Biochemist: The target is heat shock protein HspQ from Pseudomonadota: MTTMDEKIASFGIGQVIHHREFNYRGVIFDVDAVFQGTEEWFQKNVGVGNPSKEEPWYHVLIDQDGRVAYVAERNLLADDPTEPVEHPLLENFFTGFNGDHYQARQTLN

The starting minibinder is: MAEEISVDELLERYGEELEEFVPDRESVRVFLTEDGKAYILNDAYHGFNVIVDPNGEVEETNYA

In silico complex, binder last:
């Protein structure tokens, strides 16, 4: 049961998502409850959607170009999990796919 | 699956100038992919991730 408070992540590790504005898709490999980057990074890289530092932010392996994103919850939507994600680091973070989401490796350290 | 390598190995293989993209050596993970690229993923500076091509040139990763 979710508690009473506000900043509950809408997406989880292994979930396939796409970006509202840039139309890229990928798989989430980590979740921060709030923004954990630097102010300099935020000012330099963040402009679309007016994201908040106080909402969840997601680490994403990007399907199309093999890049990595750090993106606010408001900029993400769920995407079709049956379309494969291809990324050079996919197997470094995931062991397989269960039909609904990618399954994270348990040995993270 | 990409090989996880040390910061020292990254600098030896791709050039010592890449140290500027590793602000805290204890808070990064470096992966060497089969196509010869290196991924520098920062744990202390979330969002500050860098991809280095096989020739040692840095690609921008500015997705937010």
């Amino acid at each position: 049961m979710t508690t009473m408070d506000e900043k509950i992540a809408s997406f989880g590790i292994g979930q396939v998502i796409h970006h509202r504005e840039f139309n890229y898709r990928g798989v989430i490999f980590d979740v921060d409850a709030v923004f954990q980057g630097t102010e300099e990074w935020f000012q330099k890289n963040v402009g679309v959607g007016n994201p908040s530092k106080e909402e969840p932010w997601y680490h994403v392996l990007i399907d199309q170009d093999g890049r990595v994103a750090y993106v606010a919850e408001r900029n993400l939507l769920a995407d079709d999990p049956t379309e494969p994600v291809e990324h050079p680091l996919l197997e470094n973070f995931f062991t397989g796919f269960n039909g609904d989401h990618y399954q994270a490796r348990q040995t993270l350290n | 699956m990409a090989e996880e390598i040390s910061v020292d190995e990254l600098l030896e293989r791709y050039g010592e100038e890449l140290e500027e993209f590793v602000p805290d050596r204890e808070s990064v993970r470096v992966f060497l992919t089969e196509d010869g690229k290196a991924y520098i993923l920062n744990d202390a500076y979330h969002g500050f991730n860098v991809i280095v091509d096989p020739n040692g040139e840095v690609e921008e990763t500015n997705y937010a």

Every structure and binding outcome here comes from prediction, with nothing measured.

What is the expected affinity change for the A2I mutant?

Structural biologist: A large decrease, so the starting design remains the reference. The backbone of binder Ala2 hydrogen-bonds to target Asn92. Isoleucine instead rests against target Pro88 and Leu89, and binder Met1 loses target Glu91, Asn92 and Arg105. The branched side chain probably displaces the N-terminus.

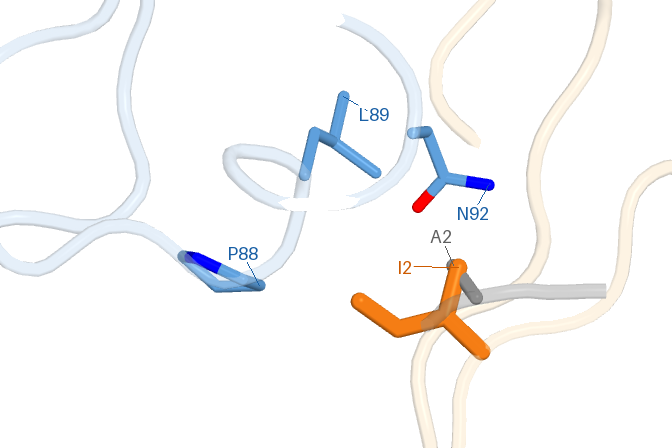
A2I near target Pro88, Leu89 and Asn92, with the old side chain gray, the new one orange and target residues blue. These views use one predicted model apiece and draw its polar contacts as dashes; a bond that most other predictions lack is treated as absent in the text.

Biochemist: Say what M1D, Y39T and N49I together do to the modelled interaction.

Structural biologist: They loosen it greatly. Binder Asp1 hydrogen-bonds to target Asn92 but brings negative charge beside Glu91. On the binder's second strand, Thr39 keeps only target Leu89, losing the tyrosine's hydrogen bond to Gly66. Binder Ile49 still touches target Val68. Repulsion and the lost bond are both plausible causes.

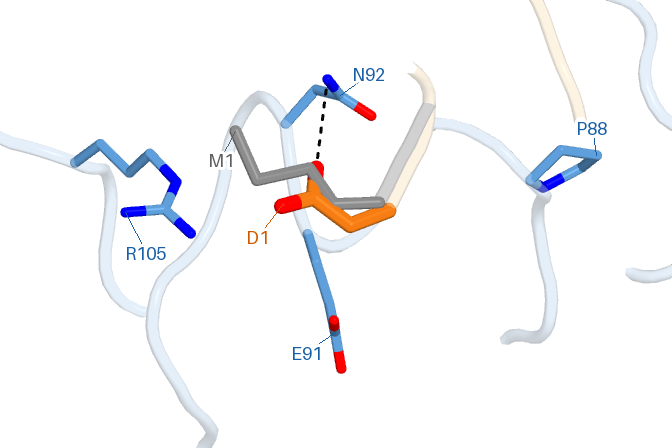
M1D with target Pro88, Glu91, Asn92 and Arg105.

Biochemist: Is Y39H predicted to be better, worse or a tie?

Structural biologist: Better, and it becomes the reference. Binder His39 gives up target Val68 and His87 but keeps the Gly66 backbone hydrogen bond and the Leu89 contact. Binder Leu41 now reaches Leu89 too, although binder His46 loses its bonds to target Asp32 and His59. A smaller ring that still hydrogen-bonds may let the sheet settle more comfortably.

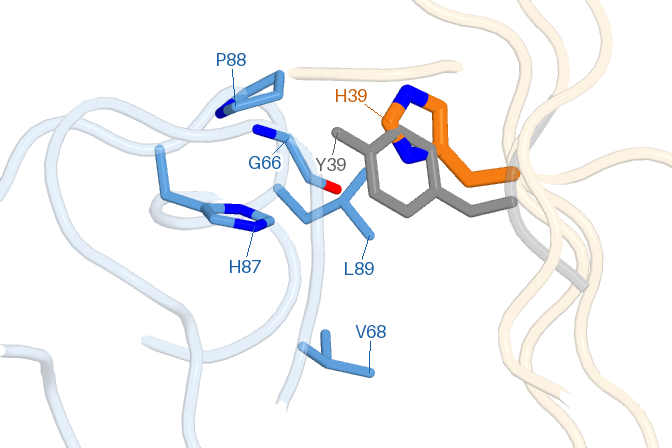
Y39H with target Gly66, Val68, His87, Pro88 and Leu89.

Biochemist: How is affinity expected to change with R29H?

Structural biologist: It decreases. Arg29, on the binder's first strand, only grazes target Phe93, and histidine makes no lasting contact. Binder Ala44 also leaves target Gln36 and Tyr70, but the contacts offer no clear explanation.

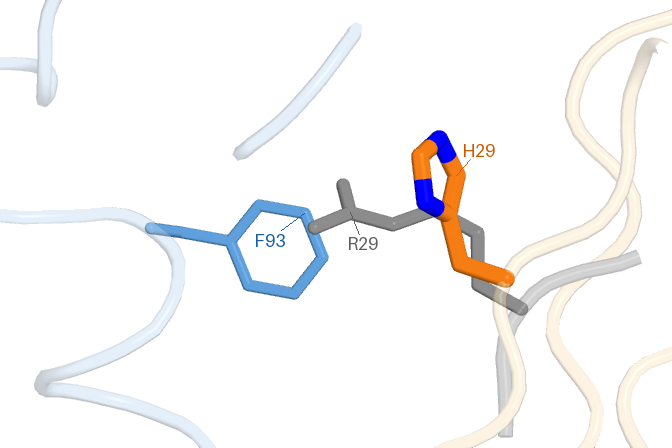
R29H beside target Phe93.

Biochemist: What do D43K, N55D and T61S do to the predicted interaction?

Structural biologist: Nothing notable, so the reference stands. In the binder's loops, Lys43 just brushes target Asp30 and His59, and position 55 stays out of contact. Binder Ser61 keeps target Arg67 and adds a hydrogen bond to the Val68 backbone. Contacts lost by binder Ala44 and Tyr45 may offset that.

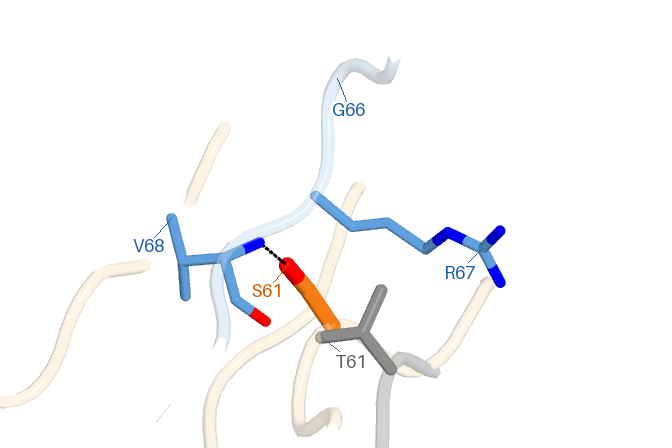
T61S with target Gly66, Arg67 and Val68.

Biochemist: How do the predictions rate D43K, E60P and T61S: better, worse or tie?

Structural biologist: Better, and all three join His39 in the reference. Binder Lys43 forms a salt bridge with target Asp30, where aspartate made no contact. Binder Ser61 again bonds to target Val68, and binder His46 gains target Trp41, Val68 and Ala69. Binder Pro60 merely skims target Arg67, but it may stiffen the backbone leading into Ser61. The previous mutant also carried N55D, so proline's role is not isolated.

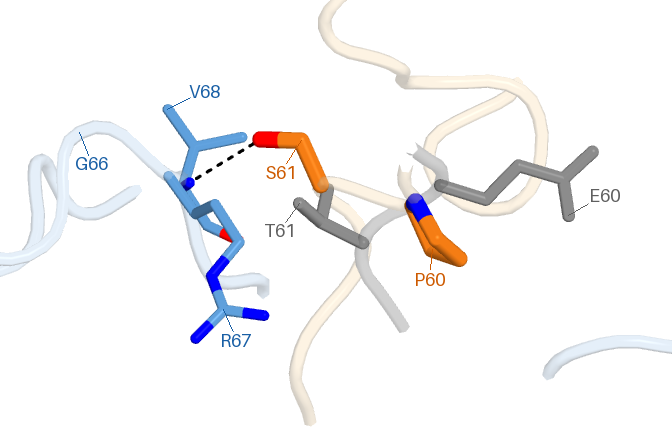
T61S and E60P with target Gly66, Arg67 and Val68.

Biochemist: What affinity change is expected for G47S?

Structural biologist: A decrease. Serine presses against target Trp41, which the glycine in this binder loop hardly touched. Next door, binder His46 loses target Val68, Ala69 and its hydrogen bond to the Tyr70 backbone. Even a small side chain seems to disturb this loop.

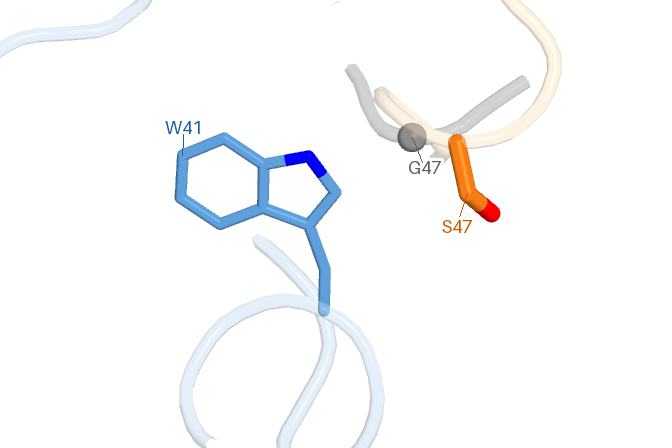
G47S beside target Trp41.

Biochemist: Say what K43N, H46E and P60Q do to the computed interaction.

Structural biologist: They loosen it. Binder Asn43 cannot form the salt bridge, and binder Glu46 hydrogen-bonds to target His59 instead of the Tyr70 backbone, leaving Val68 and Ala69. Binder Gln60 grazes target Arg67 much as proline did. Losing the histidine's fit may matter, but the swaps cannot be separated.

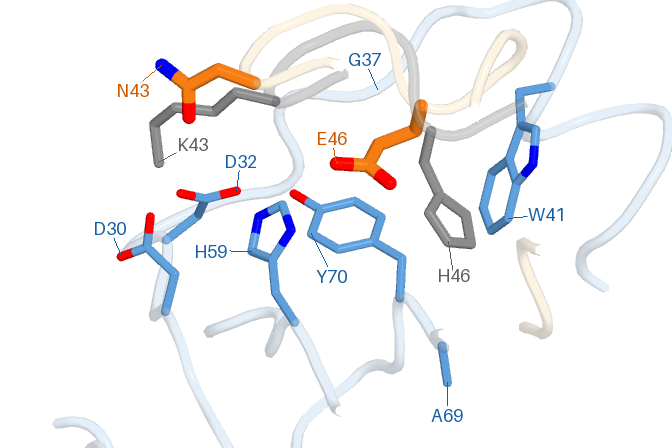
H46E and K43N with target Asp30, Asp32, Gly37, Trp41, His59, Ala69 and Tyr70.

Biochemist: Better, worse or tie in the predictions for A2K, F31L and P60Q?

Structural biologist: Worse. Binder Lys2 touches target Asn92 without the backbone hydrogen bond, and binder Met1 loses its contacts again. Binder Leu31 keeps the phenylalanine's partners, and Gln60 remains marginal. The echo of A2I casts suspicion on position 2, though losing proline could contribute.

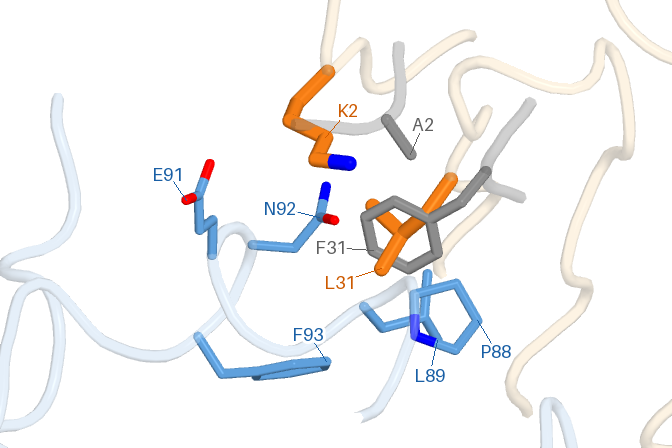
F31L and A2K with target Pro88, Leu89, Glu91, Asn92 and Phe93.

Biochemist: What is the expected affinity change with F21L, H39Y and S61Y?

Structural biologist: A large decrease. Binder position 21, in a helix, contacts nothing on the target either way. Binder Tyr39 keeps the bond to target Gly66, but restores the residue that fared worse earlier. Binder Tyr61 loses serine's hold on target Arg67 and Val68, perhaps because its ring cannot fit there.

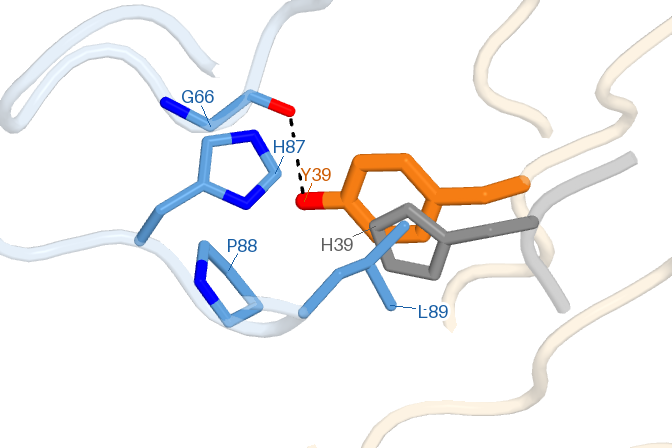
H39Y with target Gly66, His87, Pro88 and Leu89.

Biochemist: What does N62D do to the modelled interaction?

Structural biologist: It loosens it. The backbone of binder Asn62 hydrogen-bonds to target Trp41, whereas aspartate only brushes Trp41 and Val68. Binder His46 also loses target Val68, Ala69 and its Tyr70 bond. Charge may sit poorly beside this largely nonpolar patch.

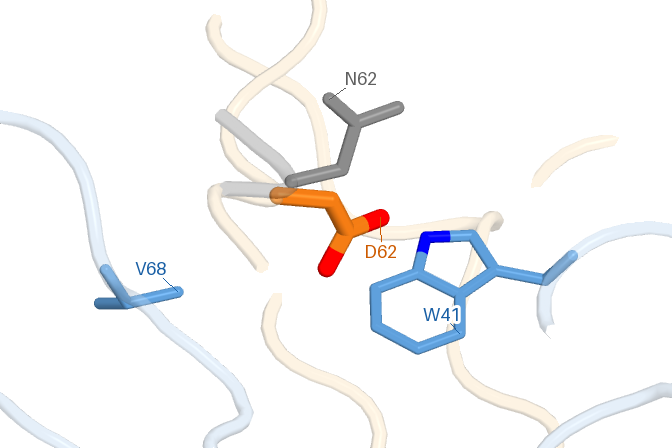
N62D with target Trp41 and Val68.

Biochemist: Do R29M, K43N and S61P come out better, worse or tied in the predictions?

Structural biologist: Far worse. Binder Met29 gains a firmer contact with target Phe93, but binder Asn43 drops the salt bridge. Binder Pro61, with neither hydroxyl nor backbone NH, loses the bond to target Val68, and binder His46 slips again. I suspect the proline, though it is not tested alone.

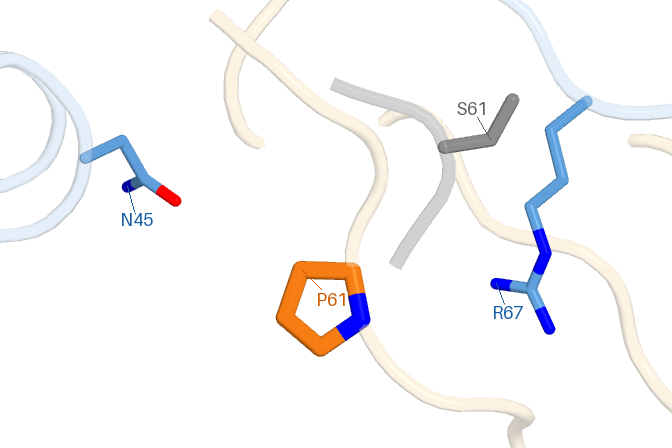
S61P with target Asn45 and Arg67, the old binder overlaid on the new pose.

Biochemist: What affinity change is expected from F31L alone?

Structural biologist: None to speak of, so Phe31 stays. Both side chains on this binder strand lie against target Leu89, Asn92 and Phe93. A sizeable hydrophobic residue appears sufficient, which suggests the earlier loss came from A2K, P60Q or both.

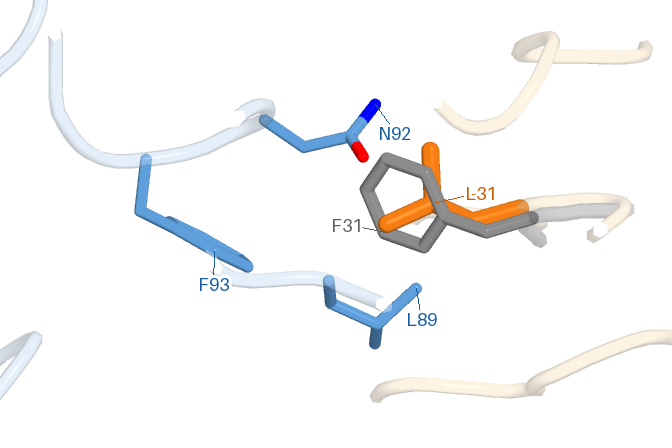
F31L with target Leu89, Asn92 and Phe93.

Biochemist: Say what H46F does to the predicted interaction.

Structural biologist: It loosens it. Phenylalanine keeps target Trp41 and Tyr70 but trades Val68 and Ala69 for Gly37 and His59. The Tyr70 backbone bond disappears, as does binder Asn62's bond to target Trp41. This site seems to favor a ring that can also hydrogen-bond.

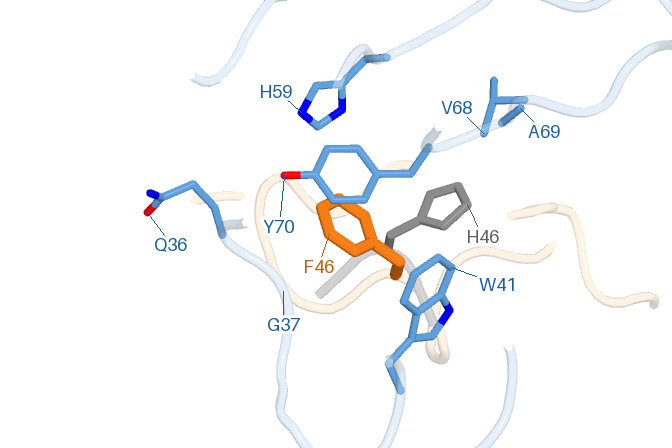
H46F with target Gln36, Gly37, Trp41, His59, Val68, Ala69 and Tyr70.

Biochemist: Is K43E a predicted gain, loss or tie?

Structural biologist: A tie, and Lys43 stays. The binder's glutamate abandons the salt bridge to target Asp30 and only skims His59. Since reversing the charge costs nothing notable, that bridge probably contributes little, and K43N is unlikely to explain the earlier losses.

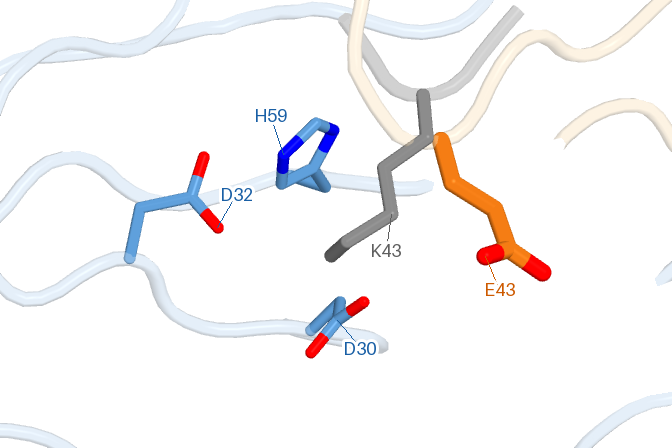
K43E with target Asp30, Asp32 and His59.

Biochemist: How is affinity expected to change with A2Q, K43H and S61M?

Structural biologist: It falls sharply. Binder Gln2 keeps the bond to target Asn92 and adds one to the Pro88 backbone, while binder His43 hydrogen-bonds to target Asp30. Binder Met61 loses the Val68 bond and reaches across target Trp41, Val68, Ala69 and Tyr70, as binder His46 shifts toward target Asp32 and His59. Methionine may be crowding the histidine out, though the other swaps could contribute.

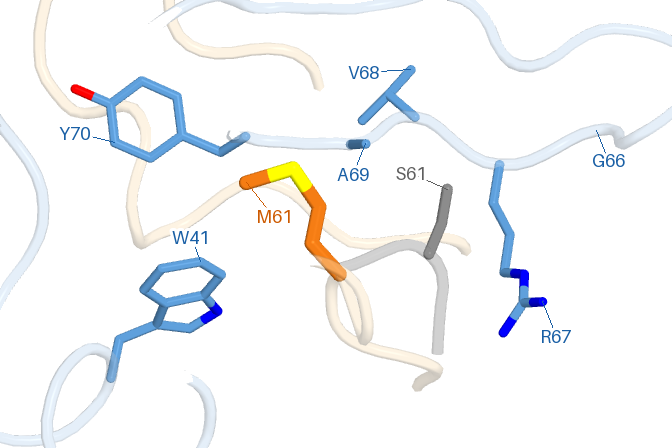
S61M with target Trp41, Gly66, Arg67, Val68, Ala69 and Tyr70.

Biochemist: What does N62M do to the computed interaction?

Structural biologist: It loosens it. The binder's methionine gives up the bond to target Trp41 and spreads over Trp41, Val68, Ala69 and Tyr70, while binder His46 loses Val68 and Ala69. As with aspartate, replacing Asn62 seems to unseat His46, here possibly by competing for its space.

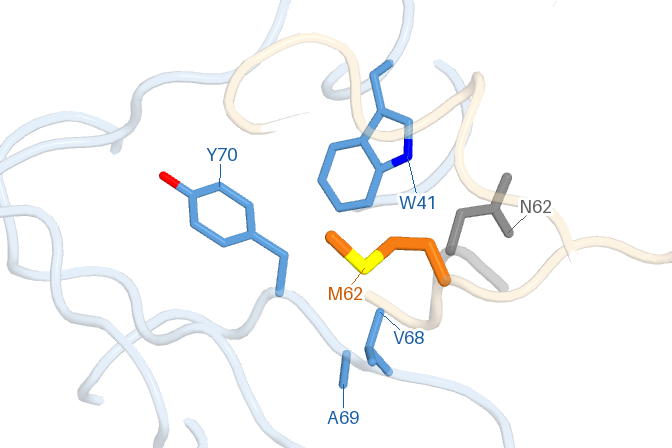
N62M with target Trp41, Val68, Ala69 and Tyr70.

Biochemist: Which design is best overall?

Structural biologist: The reference carrying Y39H, D43K, E60P and T61S, predicted to bind far better than the start, with a confidently modelled interface: MAEEISVDELLERYGEELEEFVPDRESVRVFLTEDGKAHILNKAYHGFNVIVDPNGEVEPSNYA

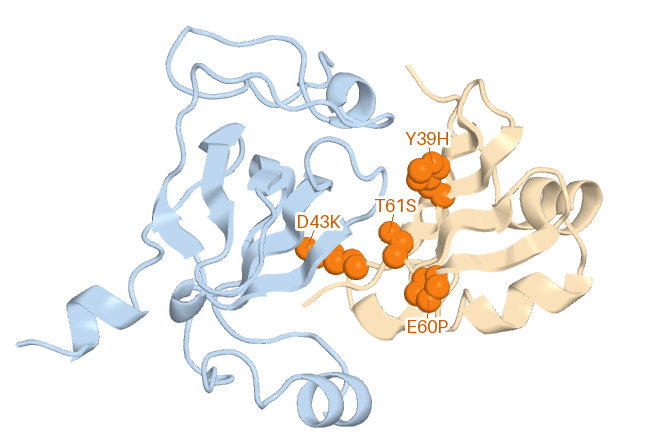
The whole final complex, with the target pale blue, the binder pale orange and side chains changed from the start as orange spheres.

Biochemist: So what does this target want from a binder?

Structural biologist: The predictions favor covering two patches. Around target Leu89, Asn92 and Phe93, they favor binder Met1, a small Ala2 and hydrophobic side chains at 31 and 41, where 31 accepts phenylalanine or leucine. Binder His39 links this patch to the target's Gly66 backbone, and Arg29 is preferred over histidine.

Around target Trp41 and Arg67 through Tyr70, they favor binder His46 for combined packing and hydrogen bonding, glycine at 47, and small polar residues in Ser61 and Asn62, possibly helped by Pro60. Binder Tyr63, never varied, adds packing and backbone hydrogen bonds along that stretch. Charge at binder position 43 appears to matter little.

They disfavor bulk at binder position 2, a side chain at 47, aspartate or methionine at 62 and, judging only from combined swaps, large residues or proline at 61. New contacts that come with displacing binder Met1 or His46 tend to accompany weaker predicted binding.